The target was a bacterial transcriptional regulator of the ArsR family. Its binding site consisted mainly of helical surface and an adjoining hydrophobic loop, and the starting design was a 92-residue helical minibinder.

Target sequence: MPITRRQFELGIDDAMARCMETIHQYLAERRDEAFTADEIFEGLRTELLEAVHSGLQSEFLRLEVPPSLVGHMARGTVNIALEKLCELGAVASRQIGGRKYYAYERELPPLR

Starting binder sequence: MSEEELENLELIEEFLEAAQELKRFLQELVREGHEREVKKLLRYMAESLLHYFKSKLRGEDAEDYIPYIEEVLEELVKEIEKLIKEKKEKSQ

A model of the two together, with the target as the first chain:
């Protein structure tokens, strides 16, 4: 199945595109606030852990992926997705008090 | 030592433990015959770990640690790729 030109330009597969859409929607519903990556992860913990676990499990059939690794992967995936969303201009970031905060900026153009 | 410097040292210890856990998991998968899947996901798993720990480092000394964690992860990737290559050569 081909990927879109935008996916090609960003270097993202469908799983990353879904993660970006989920994070963007989370921020779009909370436009008056800004969040650290940790806070975004906590707000989407169940969805992100399930998606990463499911993706890894589908590749490694019948192998148990260590839970701590799934956790680190999910947190890392949030940071990668946020960087890509900032690159697109859909999310803004700013260092405040030594922490990096992310906020909704504008609509996310179609990734898929 | 500042609070930020102490926190960064603790983060580096956590990183090294996580990197070792990732390495052991991938080595086990290669030994169990999952080298194709490991090749597909190796860079993603390393990048995810990198971006998580990179995001946690604070202050001016964070710039010193980032090249270090990048190097540790690149070395991990090379070790796993080498293991996969050696397994392929043995099977020929």
């Amino acid at each position: 199945m081909p990927i879109t030109r935008r996916q090609f330009e960003l270097g993202i597969d469908d799983a990353m595109a879904r993660c970006m859409e989920t994070i963007h929607q989370y921020l779009a519903e909370r436009r008056d606030e800004a969040f650290t990556a940790d806070e975004i992860f906590e707000g989407l913990r169940t969805e992100l852990l399930e998606a990463v676990h499911s993706g890894l499990q589908s590749e490694f059939l019948r192998l148990e992926v260590p839970p701590s690794l799934v956790g680190h992967m999910a947190r890392g995936t949030v940071n990668i997705a946020l960087e890509k969303l900032c690159e697109l201009g859909a999310v803004a970031s700013r260092q405040i008090g030594g922490r990096k905060y992310y906020a909704y900026e504008r609509e996310l153009p179609p990734l898929r | 030592m500042s609070e930020e410097e102490l926190e960064n040292l603790e983060l580096i210890e956590e990183f090294l433990e996580a990197a070792q856990e990732l390495k052991r998991f991938l080595q086990e998968l290669v030994r169990e015959g999952h080298e194709r899947e490991v090749k597909k996901l190796l860079r993603y798993m390393a990048e995810s770990l990198l971006h998580y720990f990179k995001s946690k480092l604070r202050g001016e000394d964070a710039e010193d640690y980032i090249p270090y964690i990048e190097e540790v992860l690149e070395e991990l990737v090379k070790e796993i790729e080498k293991l996969i290559k050696e397994k392929k050569e043995k099977s020929q």

At one end of the site, the target's Phe60, Leu63, Val65, Pro66 and Leu69 formed a nonpolar patch that received the binder's first helix. The binder's second helix ran from this patch across the target's His72 and Met73 to a more polar region around Asn79 and Glu83.

All structures and effects described here were computed, not measured by experiment. Each trial was compared with the reference, the best design up to that point.

The first trial made the edit Ser55→Ala, late in the binder's second helix. According to the structural model, it left binding essentially unaffected. The serine hydroxyl had formed a hydrogen bond with the target's Asn79, which alanine only grazed. The bond apparently contributed little, perhaps because water could serve equally well as a partner. The starting design remained the reference.

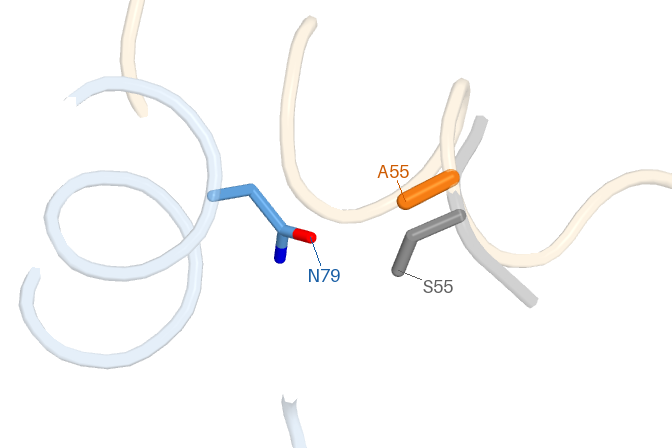
Ser55→Ala beside the target's Asn79, with the old side chain in gray, the new one in orange and the target in blue. Each close-up shows one of several predicted models, with close polar atoms joined by dashes; some don't hold up in repeat predictions, and the text doesn't count them.

The predicted outcome of Tyr44→Leu/Leu49→Asn, both in the second helix, was a greatly destabilized complex. In the reference, Tyr44 lay against the target's Met73 and hydrogen-bonded to its Thr77, while Leu49 rested on its His72. The variant could not be placed reliably on the target, so its contacts were unknown and neither edit could be singled out. The pair was discarded.

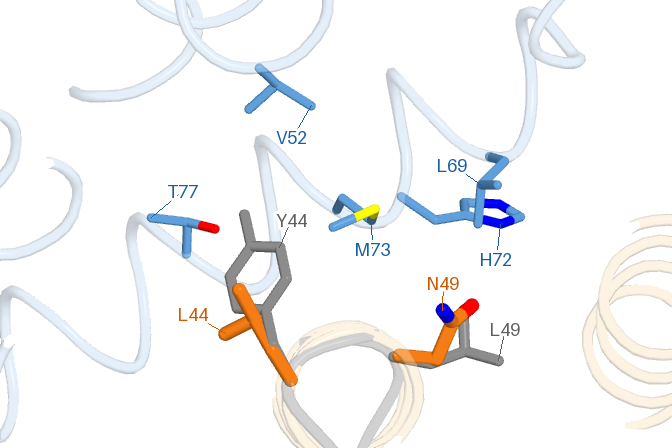
Tyr44→Leu/Leu49→Asn, with the target's Leu69, His72, Met73 and Thr77.

Were the binder to take on His34→Gln/Tyr52→Ile, the model indicated, the result would be weaker binding. At the start of the second helix, glutamine preserved the contact with the target's Leu63. Farther along, isoleucine still met the target's His72 and Arg75 and also reached Gly76. The binder's Glu37 gained a salt bridge to the target's Arg62, but both it and the binder's Leu29 lost touch with the target's Phe60. These mixed changes pointed to no single cause, and neither edit was kept.

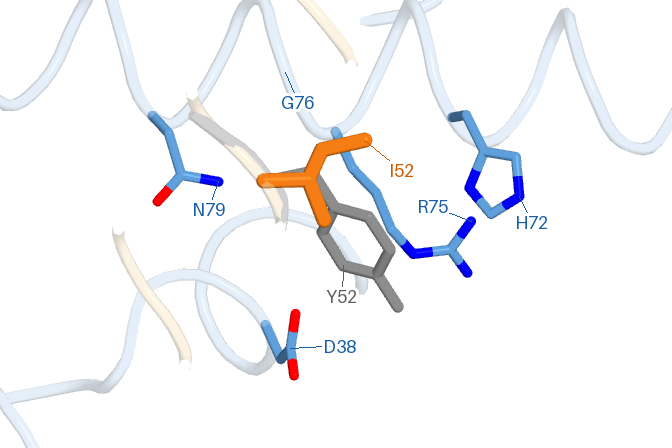
Tyr52→Ile among the target's His72, Arg75, Gly76 and Asn79.

Met45→Trp, in the middle of the second helix, was expected to weaken the complex. Methionine had fitted against the target's Leu69 and Met73; tryptophan retained Met73 but exchanged Leu69 for Leu56. A rigid, bulky indole probably suited this surface less well than a flexible chain, although both are hydrophobic. Methionine was retained.

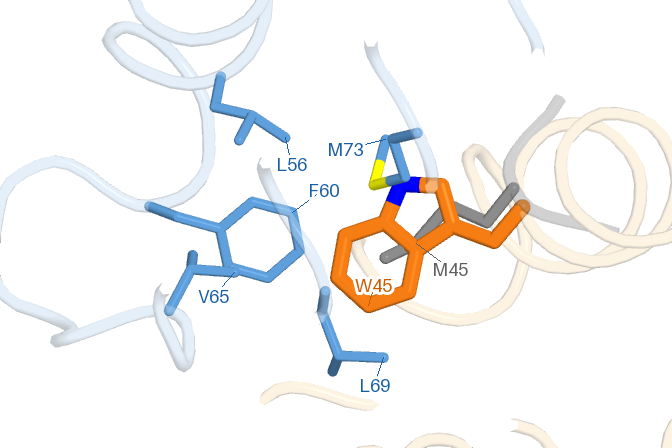
Met45→Trp, with the target's Leu56, Phe60, Leu69 and Met73.

Given His51→Lys, also in the second helix, predicted binding rose. Histidine had leaned on the target's Ile80 and hydrogen-bonded to its Glu83. Lysine preserved the packing and made a salt bridge with Glu83, so a full positive charge facing the carboxylate was the likely source of the gain. Elsewhere, the binder's Glu47 reached the target's Ile80, and the binder's Ser55 lost its hydrogen bond. This variant became the reference.

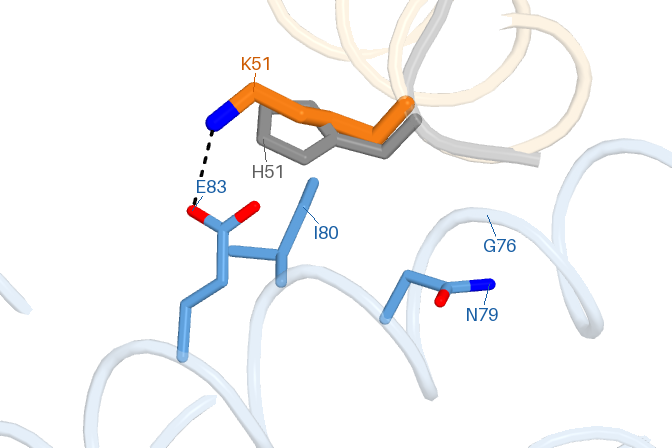
His51→Lys beside the target's Asn79, Ile80 and Glu83.

According to the structural model, Glu21→Val/Phe53→His decreased binding. In the first helix, valine gave up the glutamate's hydrogen bond to the target's Ser68 and touched its Pro66 instead. In the second, histidine scarcely reached the target's His72, against which phenylalanine had packed. A new contact from the binder's Ala18 to that same His72 evidently did not compensate. Either edit could have been responsible, and both were dropped.

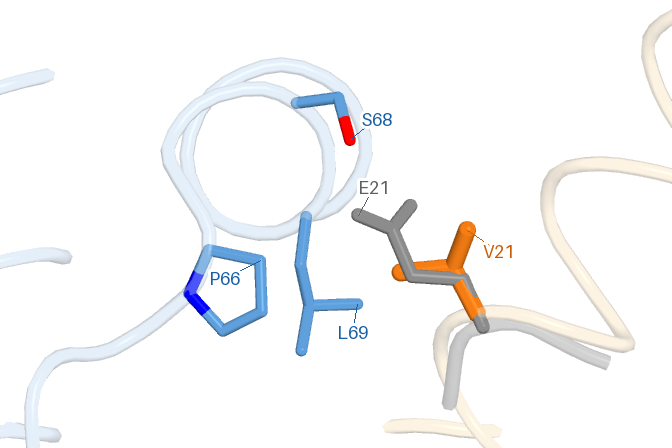
Glu21→Val near the target's Pro66, Ser68 and Leu69.

The charge reversal Glu21→Lys was expected to weaken the complex severely. No dependable bound arrangement emerged, so the explanation could rest only on the old contact. Glutamate could accept a hydrogen bond from the target's Ser68, whereas neither a lysine nor a valine side chain could. This suggested a preference for an acceptor or a negative charge here, and the binder kept Glu21.

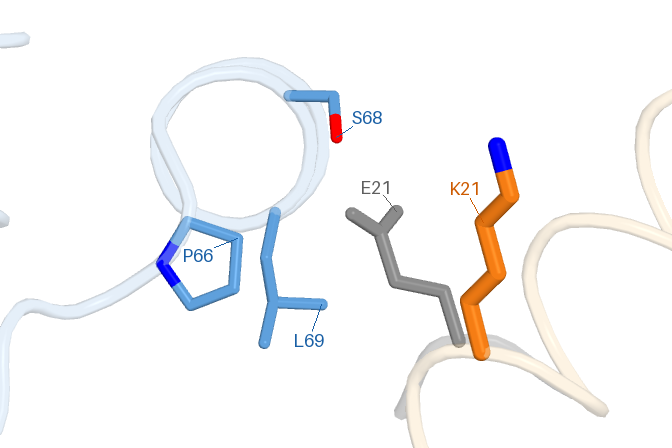
Glu21→Lys laid onto the reference's pose, with the target's Pro66, Ser68 and Leu69.

The computed outcome of Leu49→Gly was a much less stable complex. In the current reference, leucine covered the target's His72 and Met73; glycine made no lasting contact, and the binder's neighboring Ser48 also parted from Met73. Removing a central hydrophobic side chain probably left a gap, and glycine may have loosened the helix as well. Lost nonpolar packing could also account for the earlier variant with asparagine here. The reference stood.

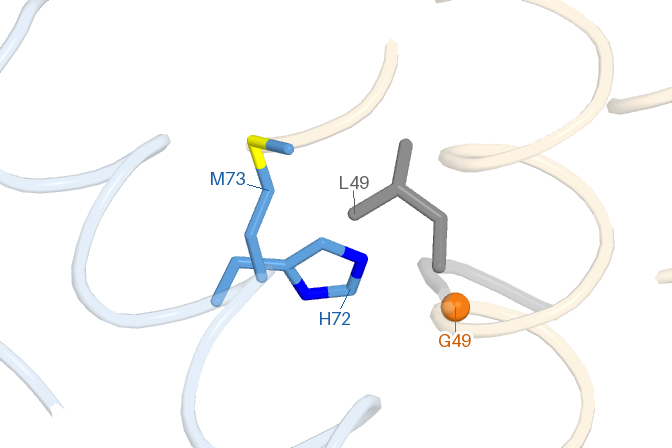
Leu49→Gly opposite the target's His72 and Met73.

Were the binder to adopt Tyr52→Phe/Lys56→Met near the end of its second helix, the prediction was for little change in binding. Phenylalanine lay against the target's His72 and Arg75 just as tyrosine had, suggesting that the hydroxyl was dispensable. Methionine forfeited the lysine's salt bridge to the target's Asp38 and found no regular partner. Unless the edits offset each other, that bridge was worth little. The pair was not carried forward.

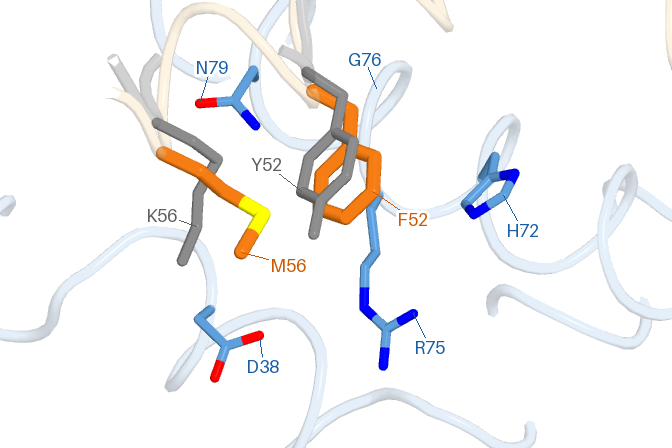
Tyr52→Phe/Lys56→Met, with the target's Asp38, His72 and Arg75.

With Phe25→Ala in the first helix, modelled binding dropped. The phenyl ring had spanned the target's Phe60, Val65, Pro66 and Leu69, and a methyl group was too short to engage them. The binder's Met45 also lost contact with the target's Leu69. The penalty most likely came from uncovering this nonpolar patch, and phenylalanine stayed.

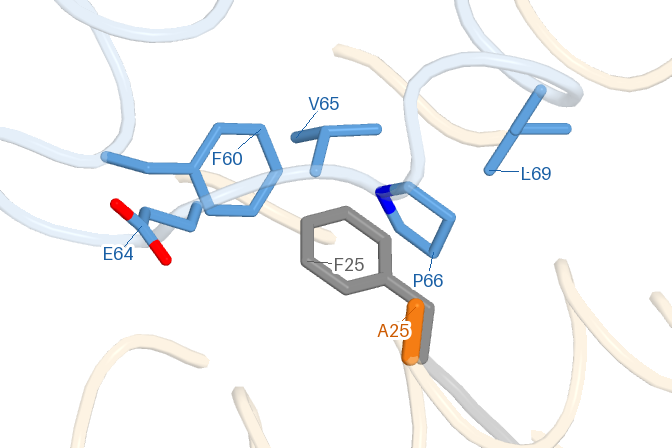
Phe25→Ala facing the target's Phe60, Val65, Pro66 and Leu69.

According to the structural model, Lys40→Ala/Tyr44→Asn in the second helix increased binding. Lys40 had formed a salt bridge with the target's Glu59, and Tyr44 a hydrogen bond with its Thr77, yet neither replacement engaged the target consistently. Instead, the binder's Ala18, His34 and Ser55 gained contacts with the target's His72, Leu61 and Asn79, respectively, while some packing on its Glu59 and Phe60 was lost. Smaller side chains may have let the binder settle differently, but the contacts did not clearly explain the gain. Both edits entered the reference.

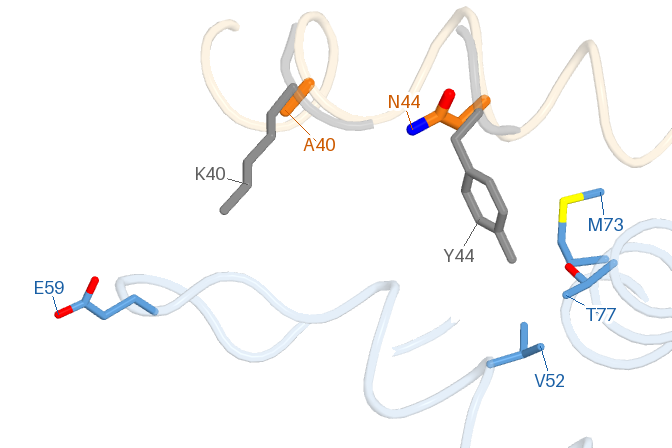
Lys40→Ala/Tyr44→Asn, with the target's Val52, Glu59, Met73 and Thr77.

The predicted outcome of Leu41→Phe was a strongly destabilized complex. From the second helix, leucine had nestled against the target's Leu56, whereas the variant had no reliable placement. The larger, flat ring may not have fitted the space available to a branched aliphatic chain. The edit was rejected.

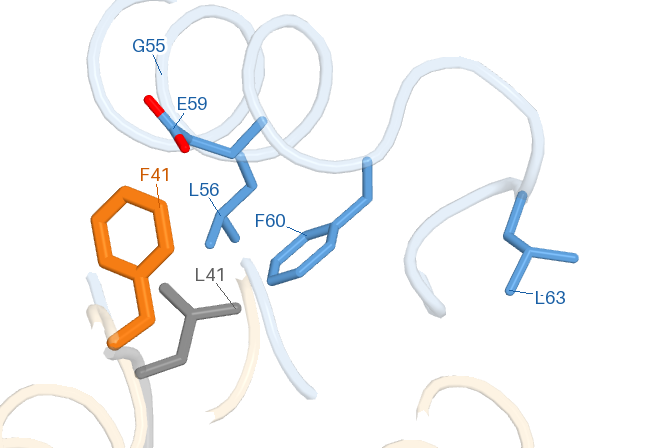
Leu41→Phe among the target's Leu56, Glu59, Phe60 and Leu63.

Were the binder to take on Phe15→Leu in its first helix, the model forecast a large loss of binding. Neither side chain made sustained contact with the target. Even so, the binder's Leu41 and Met45 left the target's Leu56, and packing shifted toward its Phe60. Direct contacts could not explain the size of the loss; one possibility was that Phe15 supported the binder's own fold. The reference was unchanged.

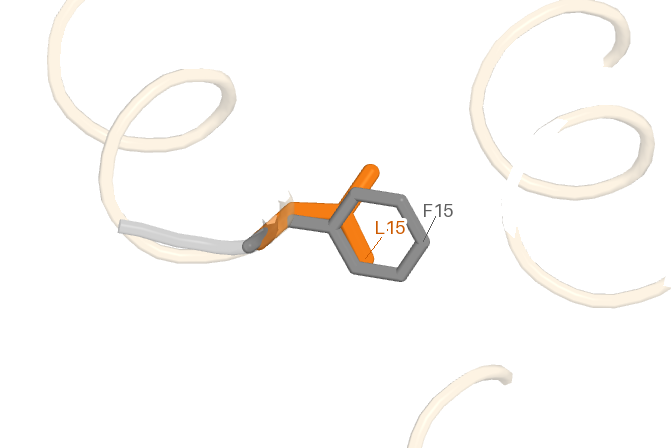
Phe15→Leu in the binder, with no target residue near enough to be drawn.

Leu41→Phe/Glu47→Ile was expected to weaken the complex greatly. The original residues had touched the target's Leu56 and Ile80, respectively, and the variant's position on the target was uncertain. Because Leu41→Phe alone had behaved similarly, it was probably sufficient to cause the loss. Isoleucine provided no rescue, and the pair was set aside.

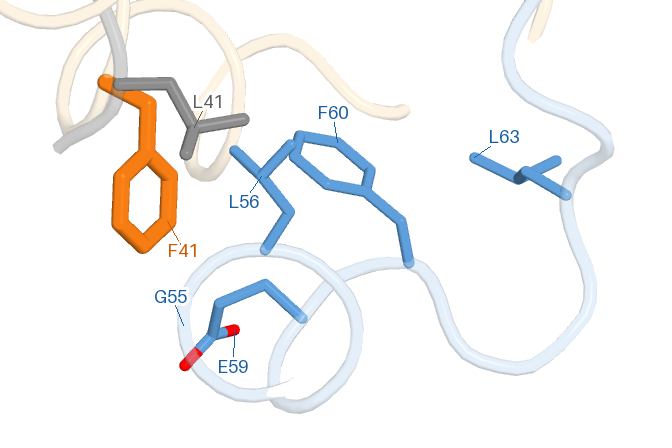
The Leu41→Phe edit of this pair, with the target's Leu56, Glu59 and Phe60.

Given Glu37→Ile/Leu41→Ala, early in the second helix, predicted binding fell sharply. Isoleucine kept the glutamate's contact with the target's Leu61 and added Glu59 and Phe60. Alanine, however, lost the target's Leu56 and only brushed its Glu59 and Phe60. Together with the phenylalanine variants, this suggested a narrow size preference at binder position 41, although a cost from Ile37 could not be excluded. Neither edit was adopted.

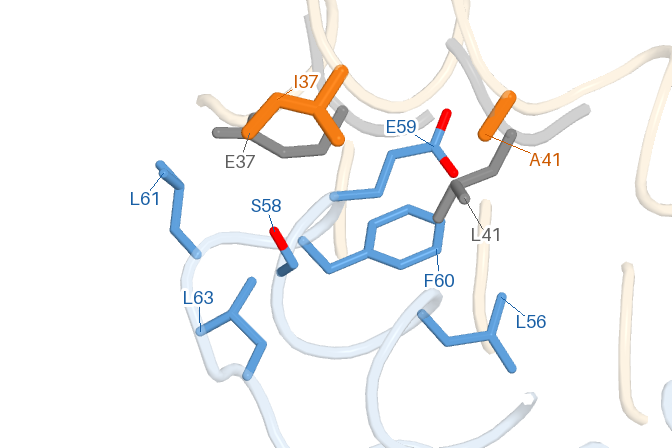
Glu37→Ile/Leu41→Ala beside the target's Leu56, Glu59, Phe60 and Leu61.

According to the structural model, Ser48→Lys in the middle of the second helix increased binding. Lysine maintained the serine's contacts with the target's Met73 and Gly76 and was long enough to hydrogen-bond to its Thr77, once the partner of the binder's Tyr44. The binder's Glu21 also gained a hydrogen bond to the backbone of the target's Leu69, while packing on the target's Leu56 and Leu61 was lost. Reaching a polar partner while still covering the surface beneath plausibly explained the improvement, and the edit joined the reference.

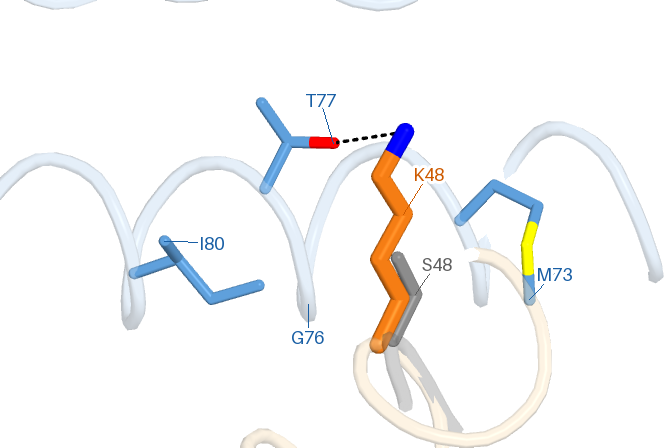
Ser48→Lys, with the target's Met73, Gly76, Thr77 and Ile80.

The best design overall therefore carried Lys40→Ala/Tyr44→Asn/Ser48→Lys/His51→Lys. It was predicted to bind far better than the starting design, and its interface was modelled with confidence.

Final binder sequence: MSEEELENLELIEEFLEAAQELKRFLQELVREGHEREVKALLRNMAEKLLKYFKSKLRGEDAEDYIPYIEEVLEELVKEIEKLIKEKKEKSQ

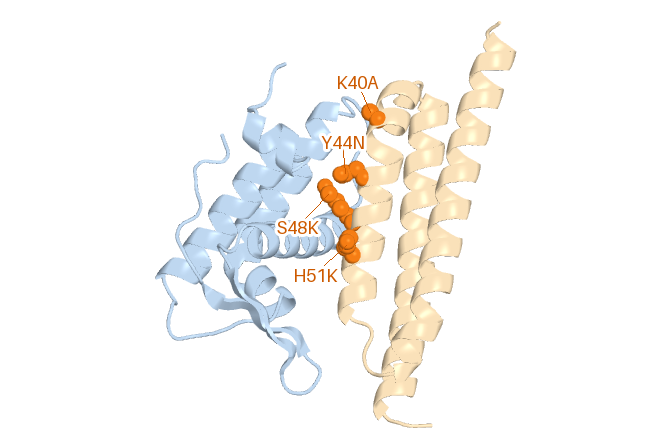
The whole final complex, with the target in pale blue, the binder in pale orange and the side chains that differ from the start as orange spheres.

Taken together, the predictions favored a closely fitted hydrophobic center. On the binder, this meant an aromatic ring at position 25 for the target's nonpolar loop, leucine at 41 near its Phe60, flexible methionine at 45 against its Met73, and leucine at 49 over its His72 and Met73. Either tyrosine or phenylalanine appeared to serve at binder position 52. Around that center, the predictions favored long polar side chains: the binder's Glu21 for the target's Ser68, Lys48 for its Thr77 and Lys51 for its Glu83. Smaller residues at binder positions 40 and 44 were favored as a pair, while the polar contacts of 55 and 56 seemed optional. The changes to avoid in the binder, by the same predictions, were added bulk at 41 or 45, truncation at 25 or 49 and probably 41, a positive charge at 21, and leucine in place of Phe15, even though that residue lay outside the interface.